Side-chain changes in a minibinder against MarR

A tryptophan, set in a helix about one turn from a histidine, was the most distinctive residue of this site, which also offered several valines and a scattering of acidic side chains. The target was the multiple antibiotic resistance protein MarR from Rhodobacterales, and its partner was a 68-residue minibinder. Every structure here was predicted, and every verdict on binding was computed from those structures, not measured.

The target sequence: MTQHAHFHALLHSADLLEKRLTERLAPLGVRPRQARILVAIDVIGPTSQTILASEFDITKGSMSTMIDRLLSLDLVAREKSKTDMRGDIVSLTTKGTALIADIHDAWSDMDVIMEEALGVDKKQKLCTLARELVMALGGKIPGKR

The starting binder: MNGAEHFSSPSSPAEQANVFRKAQEVMREARARGTERDPKTRDRLRWYLDLIPGVPEGVRAVEEFLAA

A model of the two together, with the target as the first chain:
């Protein structure tokens, strides 16, 4: 029983951070997952929904739903390709591109929240251990394999 | 909660070159505005830096910017 206390605290802290990120992104009109997708498209360049689904390790249906939402917000554009199996290449619109800097600012603000709560040294140690845990559990960290 | 928020790093030279081009734009704009020491600008550049290990000249350029 006591072995699970540390686990639940980690999950609870992640939920609290996501709630704050949701609030911080609300003025931009995007949710945390949508923001991640937009930045991914910015970094990868125009790409297919199939590739995006694989990159986020989710079903094609789930990604299609999220892309449809971004389309309705005019943040992405979808282009059919006769040579592509799906015919769908997704890219950022001018409006979507304009949000990228604001999304990065929002992410930086989350790091400030963590620093204010823990101090710089503890925040750095927590983030280092979190990255190590992600790698150990088979996840991905940007820039590293 | 399976991986919806995680994102594979750019792996190809072309993808990493694109990230470096984004970093160059940020550095150029910061120099033009005098905002090289702005914490948010520097956080964004650090994020890009982690994505370009296969672009040594890019790594050097961003590191030199951040060291200044």
């Amino acid at each position: 029983m006591t072995q699970h206390a540390h686990f639940h605290a980690l999950l609870h802290s992640a939920d609290l951070l996501e709630k704050r990120l949701t609030e911080r992104l609300a003025p931009l009109g995007v949710r945390p997952r949508q923001a991640r997708i937009l930045v991914a498209i910015d970094v990868i360049g125009p790409t297919s929904q199939t590739i995006l689904a694989s990159e986020f390790d989710i079903t094609k249906g789930s990604m299609s739903t999220m892309i449809d939402r971004l389309l309705s917000l005019d943040l992405v554009a979808r282009e059919k390709s006769k040579t592509d199996m799906r015919g769908d290449i997704v890219s950022l619109t001018t409006k979507g591109t304009a949000l990228i800097a604001d999304i990065h600012d929002a992410w930086s603000d989350m790091d400030v929240i963590m620093e204010e709560a823990l101090g710089v040294d503890k925040k750095q140690k927590l983030c280092t251990l979190a990255r190590e845990l992600v790698m150990a559990l088979g996840g991905k960290i940007p820039g590293k394999r | 909660m399976n991986g919806a928020e995680h994102f594979s790093s750019p792996s190809s030279p072309a993808e990493q070159a694109n990230v470096f081009r984004k970093a160059q734009e940020v550095m150029r704009e910061a120099r033009a505005r005098g905002t090289e020491r702005d914490p948010k600008t520097r956080d964004r550049l650090r994020w890009y830096l982690d994505l370009i290990p296969g672009v040594p000249e890019g790594v050097r350029a961003v590191e030199e910017f951040l060291a200044a």

At the outset, three parts of the binder met the target. Its opening loop laid F7 against target A40, I44 and F56. Its first helix brought N18, V19 and K22 to target D42 and V43. Its second helix set W47 among target V39, V43, H104 and that tryptophan, W107. Each design changed the binder at two positions, working from the best design so far.

1. Engineered into the starting binder, N18I/W47M loosened predicted binding sharply. Binder N18 had hydrogen-bonded to the backbone of target D42 and V43, which an isoleucine side chain cannot do, and methionine lacks the broad ring that had rested against target H104 and W107. The variant could not be placed reliably, and either loss might have been responsible.

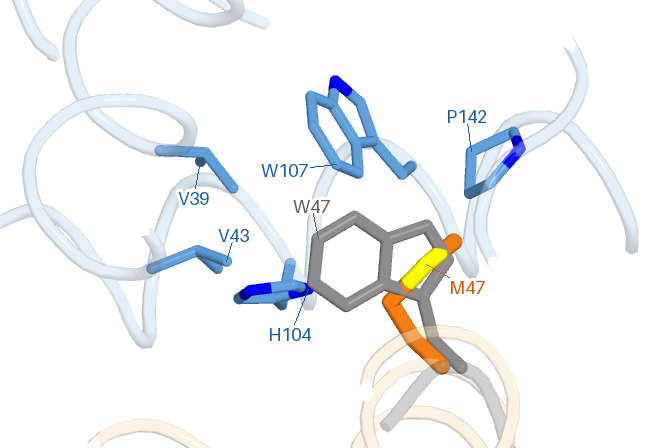
W47M overlaid on the earlier pose, with the old side chain gray, the new one orange, and target residues including V39, V43, H104 and W107 blue. These views use one predicted model apiece and draw its polar contacts as dashes; the text follows the consensus of the predictions, so the two can differ.

2. The E5D/K22R variant showed essentially unchanged predicted binding. Binder R22 kept the lysine's salt bridge to target D42. In a shifted pose, binder D5 paired with target R33 and R36, where the glutamate had only grazed R36. Those new salt bridges brought no net benefit, so the starting binder stayed.

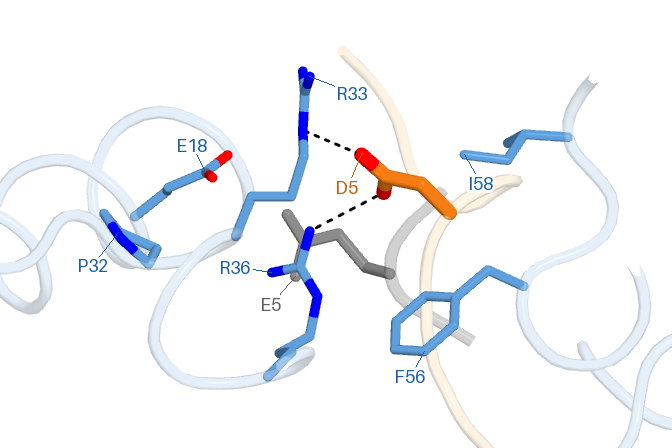
E5D beside target R33, R36 and F56.

3. According to the prediction, K40Y/P53Q bound far worse than the starting binder. Binder K40 had formed a salt bridge with target D109, despite lying near target R24, while binder P53 had hardly reached target G143. Losing the positive charge was a plausible cause, but no dependable pose emerged to support that reading.

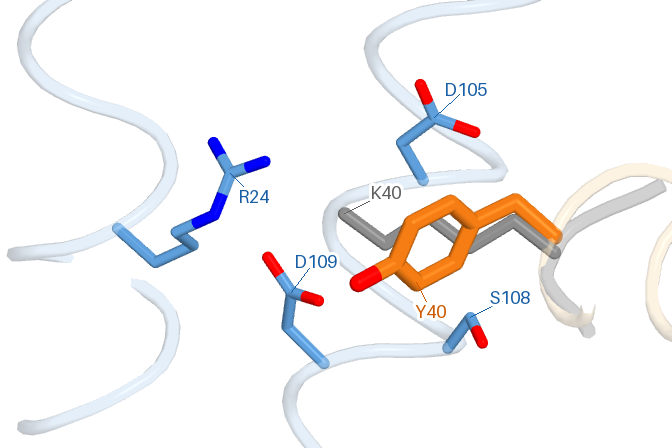
K40Y overlaid on the earlier pose, near target R24, D105 and D109.

4. Next to the starting binder, E5W/Y48T was predicted to bind far worse, and its placement was uncertain. Binder E5 had only brushed target R36, as binder Y48 had target D42 and H104. Such light contacts did not explain so large a drop.

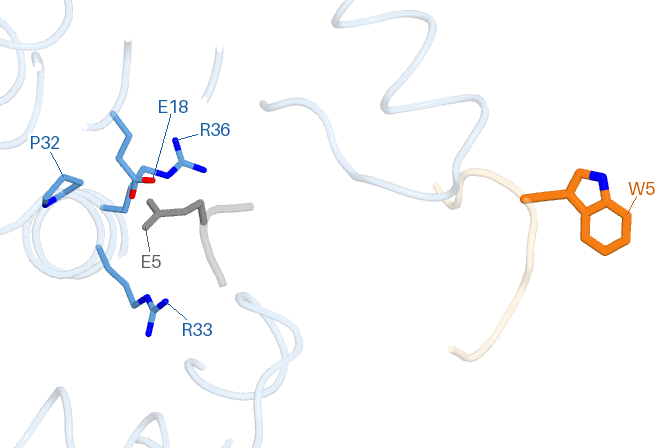
E5W on the earlier pose, with target P32, R33 and R36.

5. With H6N/K22L, the modelled binder appeared to hold the target much less tightly, and found no convincing position on it. Binder H6 had made only glancing contacts, but K22 had formed a salt bridge with target D42. Since arginine had been tolerated there, the missing charge was a reasonable suspect, although the histidine change could not be excluded.

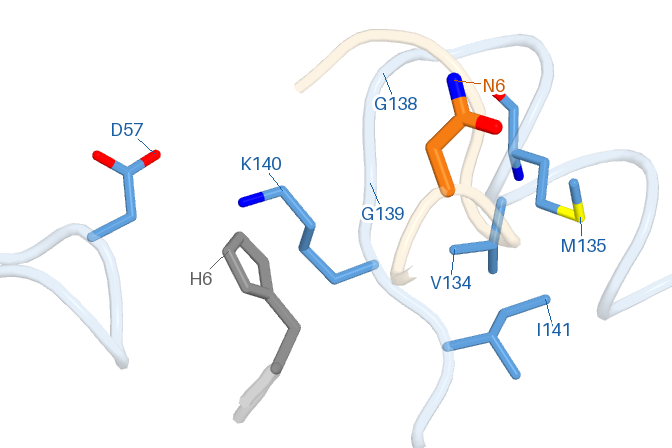
H6N on the earlier pose, near target D57, M135 and K140.

6. Relative to the starting binder, S9R/W47F seemed to favor complex formation in the prediction. Binder S9 had touched only target P142, whereas R9 lay along target P142 through R145 and hydrogen-bonded to the backbone of K144. Binder F47 kept the tryptophan's partners, suggesting that a smaller aromatic ring sufficed. Neither change was tested alone, and both were carried forward.

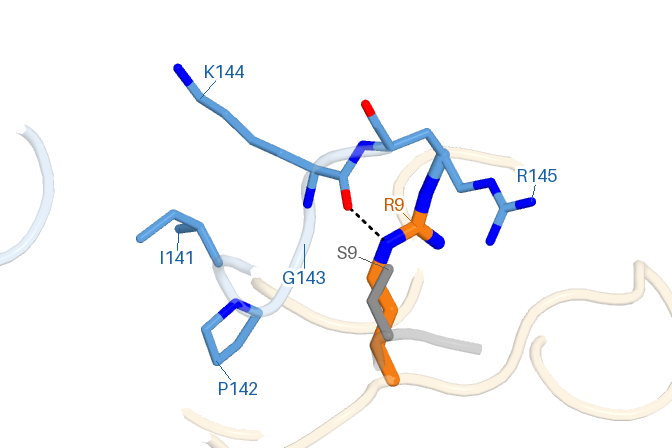
S9R alongside target residues I141 through R145.

7. Introduced into the best design so far, P39R/P53L tightened predicted binding. Binder P39 had made no lasting contact, but R39 reached from the second helix to lean on target V112 and form a salt bridge with E115, despite the nearby positive charge of target K123. Binder L53, like the proline, only skimmed target G143. The contacts pointed toward the arginine without proving its role, and both changes were kept.

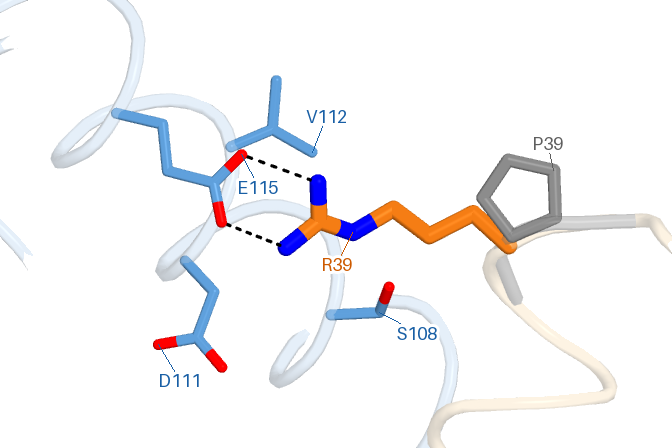
P39R with target D111, V112 and E115.

8. The E5Q/R9T variant showed poorer predicted binding. Binder Q5 gained a contact with target R131, where the glutamate had lacked a steady partner. By now binder R9 only grazed target E55 and K140, and T9 made similarly faint contact with target G143. The contacts offered no clear reason for the decline.

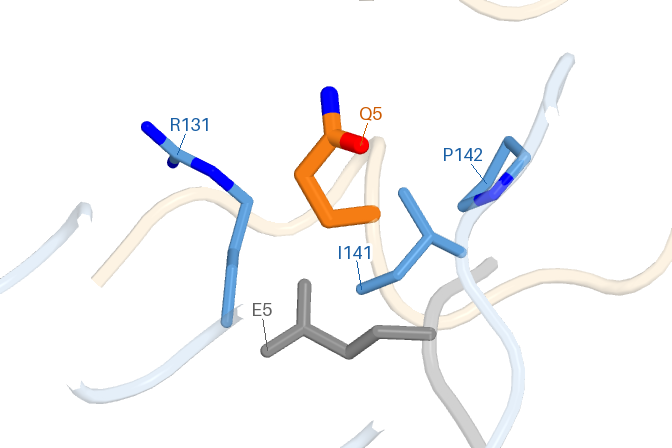
E5Q near target R131, I141 and P142, with the old binder overlaid on the new pose.

9. According to the prediction, N18S/L53V bound far worse than the best design so far, with no trustworthy pose. Binder L53 had scarcely met the target, so suspicion fell on position 18. Serine is polar, but it may have been too short to reproduce the asparagine's hydrogen bonds to the backbone of target D42 and V43.

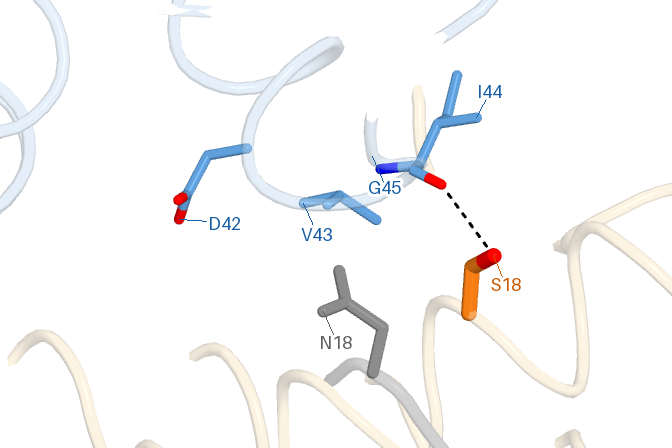
N18S beside target D42, V43, I44 and G45.

10. Compared with the best design so far, H6Y/V19F was computed to bind far worse. Binder Y6 settled against target W107, replacing the histidine's faint contacts elsewhere. However, binder V19 had sat against target V43, and the larger F19 hardly touched it. The ring may have fitted poorly where valine had suited, though the tyrosine could have shared the blame.

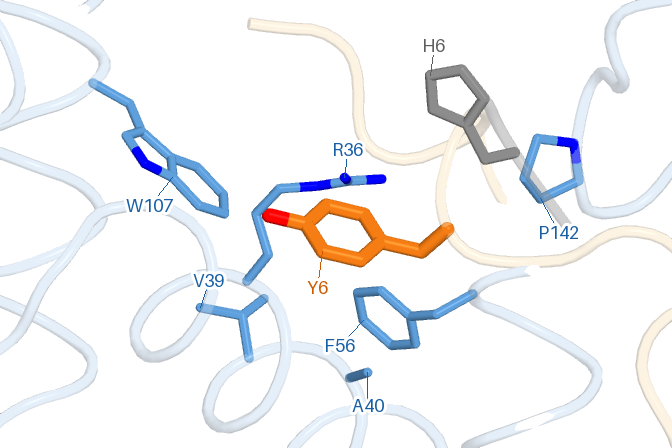
H6Y among target R36, F56 and W107, with the old binder overlaid on the new pose.

11. With A4S/N18H, the binder appeared to bind much less tightly in the prediction. Binder position 4 had no steady contact either way. Binder H18 kept the hydrogen bond to the backbone of target D42, but lost the one to V43 and rested on I44 and G45. The pose shifted, and packing was lost between binder K22 and target D42 and between binder F47 and target W107, perhaps because the bulkier ring displaced the binder.

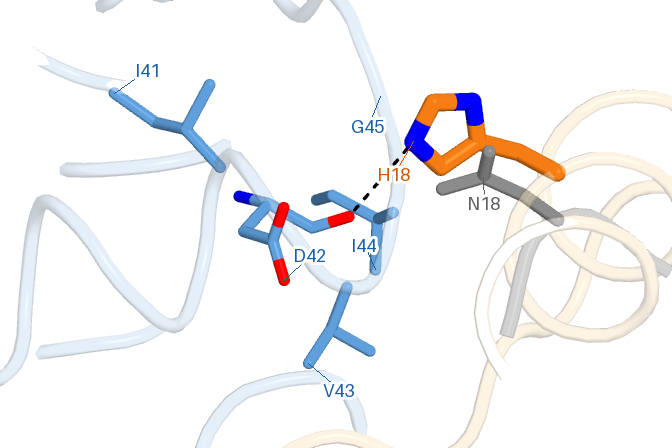
N18H beside target residues I41 through G45.

12. Relative to the best design so far, R39I/F47D seemed to disfavor the modelled complex strongly, leaving no reliable pose. The first change removed the charge that had paired with target E115. The second put a carboxylate where a ring had lain among target V39, V43, H104 and W107, probably a costly place to bury a charge.

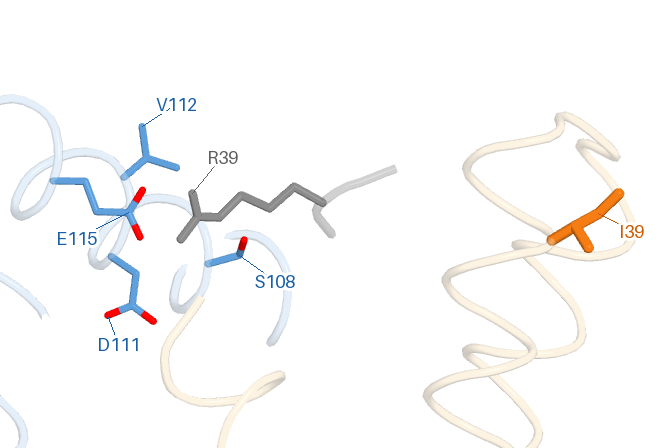
R39I on the earlier pose, with target V112 and E115.

13. Built into the best design so far, E5D/S11L tightened predicted binding. Neither old residue had held a steady contact. Now binder D5 formed a salt bridge with target R131, and binder L11 covered target V43. As the pose shifted, binder H6 met target W107 and binder R9 paired with target E55, while binder F47 left target V43. Both changes were kept. E5D had found different partners in design 2, with no net gain, so any benefit from it probably depended on context.

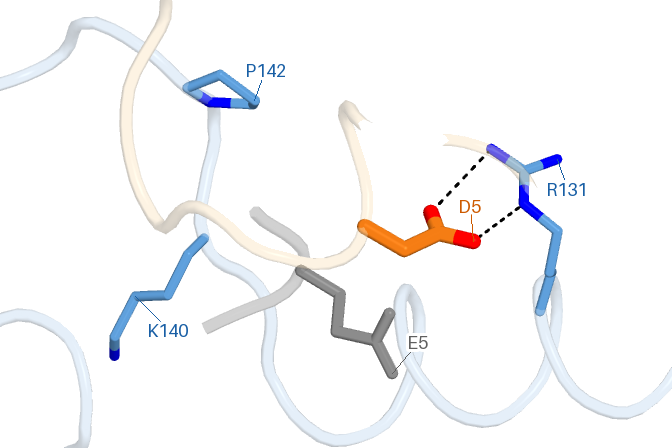
E5D near target R131, K140 and P142.

14. The L11Y/F47M variant showed much poorer predicted binding and could not be positioned with confidence. Binder L11 had rested on target V43, and binder F47 on target V39, H104 and W107. Methionine at position 47 had now appeared in two steep declines, which suggested a need for a ring, although each time another change came with it.

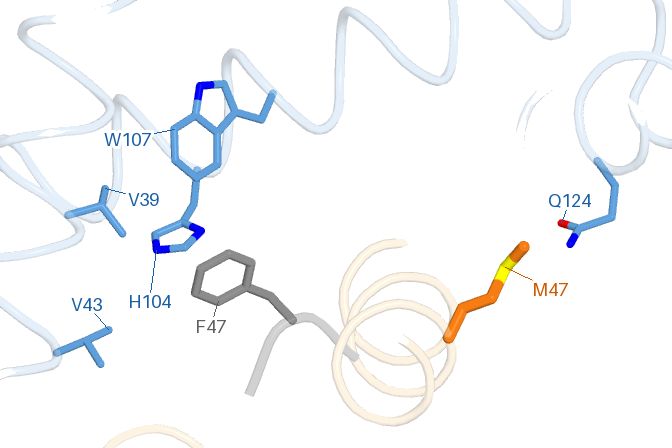
F47M on the earlier pose, among target V39, V43, H104 and W107.

15. By the prediction, N18H/D43Y bound worse than the best design so far. Binder H18 again kept the backbone hydrogen bond to target D42 and lost the one to V43, though it still touched that valine. Binder Y43 lay against target W107 and S108, removing a negative charge near target D111 but giving up the aspartate's hydrogen bond to S108. The added packing apparently did not repay the lost hydrogen bonds.

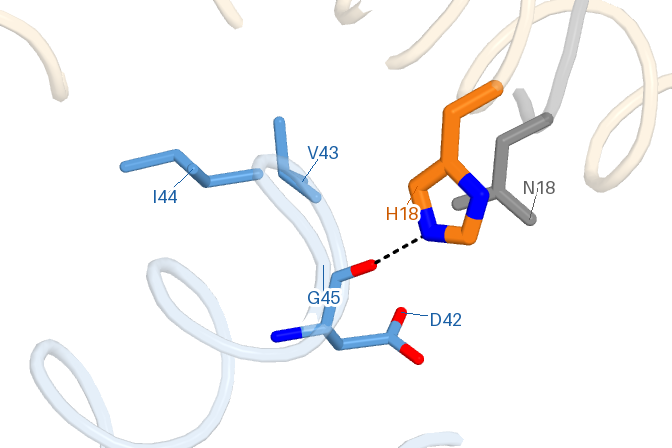
N18H with target D42, V43, I44 and G45.

16. Next to the best design so far, K40R/R44A was expected to bind worse. Binder R40 kept the salt bridge to target D109 and added one to D105. Binder A44 still touched target H104 but no longer reached A101 as the arginine had, while binder Y48 gained a hydrogen bond to target H104. Losing the long side chain at position 44 may have outweighed these gains.

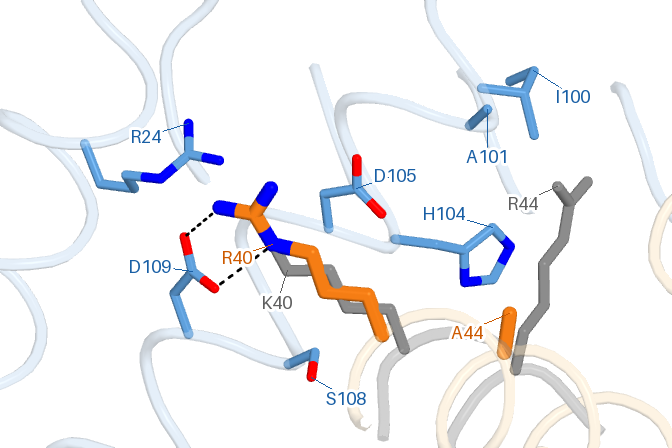
K40R/R44A with target A101, H104, D105 and D109.

17. With L11T/N18R, the modelled binder appeared to bind far less tightly. Binder T11 lost the leucine's hold on target V43. Binder R18 hydrogen-bonded to the backbone of target D42 and touched G45, but lacked the asparagine's bond to V43. The opening loop also traded contacts, with binder F7 replacing H6 against target R36 and W107. Both changes withdrew a contact from target V43, which may have explained the drop.

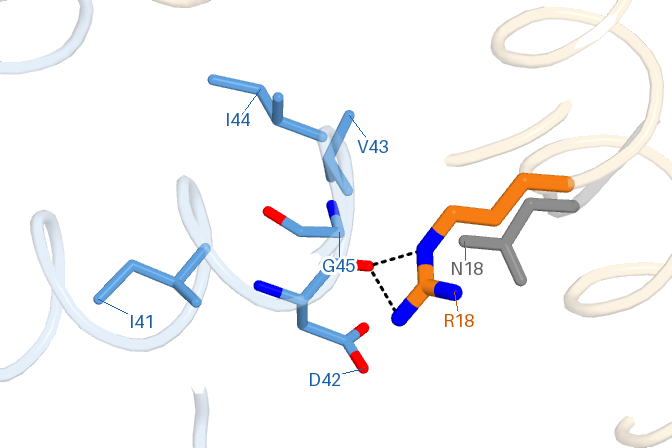
N18R beside target D42, V43 and G45.

The best design overall was design 13, which carried E5D/S9R/S11L/P39R/W47F/P53L. Its interface was modelled with confidence, and its predicted binding was far better than that of the starting binder.

The final sequence: MNGADHFSRPLSPAEQANVFRKAQEVMREARARGTERDRKTRDRLRFYLDLILGVPEGVRAVEEFLAA

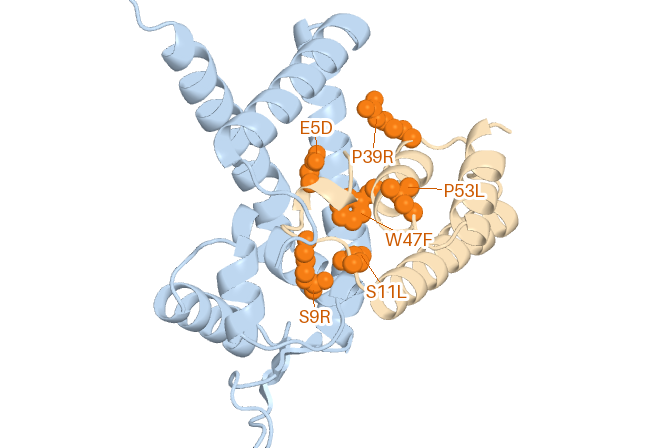
The whole final complex, with the target pale blue, the binder pale orange, and side chains that differ from the start as orange spheres.

So what did this target want from a binder? The predictions favored an aromatic ring at binder position 47, against target V39, H104 and W107, and nonpolar cover for target V43 from binder F7, L11, V19 and L51. They favored asparagine at binder position 18, hydrogen-bonded to the backbone of both target D42 and V43, and every design that replaced it fared worse.

Around that core, they favored complementary charges: lysine or arginine at binder position 22 for target D42, binder R39 for target E115, and binder K40 for target D109, with the long binder R44 lying across target A101 and H104. In the opening loop, binder D5 and R9 paired with target R131 and E55, though their partners varied between designs.

The predictions disfavored designs with methionine or aspartate at binder position 47, a bulky ring at 19, tyrosine or threonine in place of L11, or neutral replacements for those positive residues. Because the changes always came in pairs, each of these preferences remained an inference.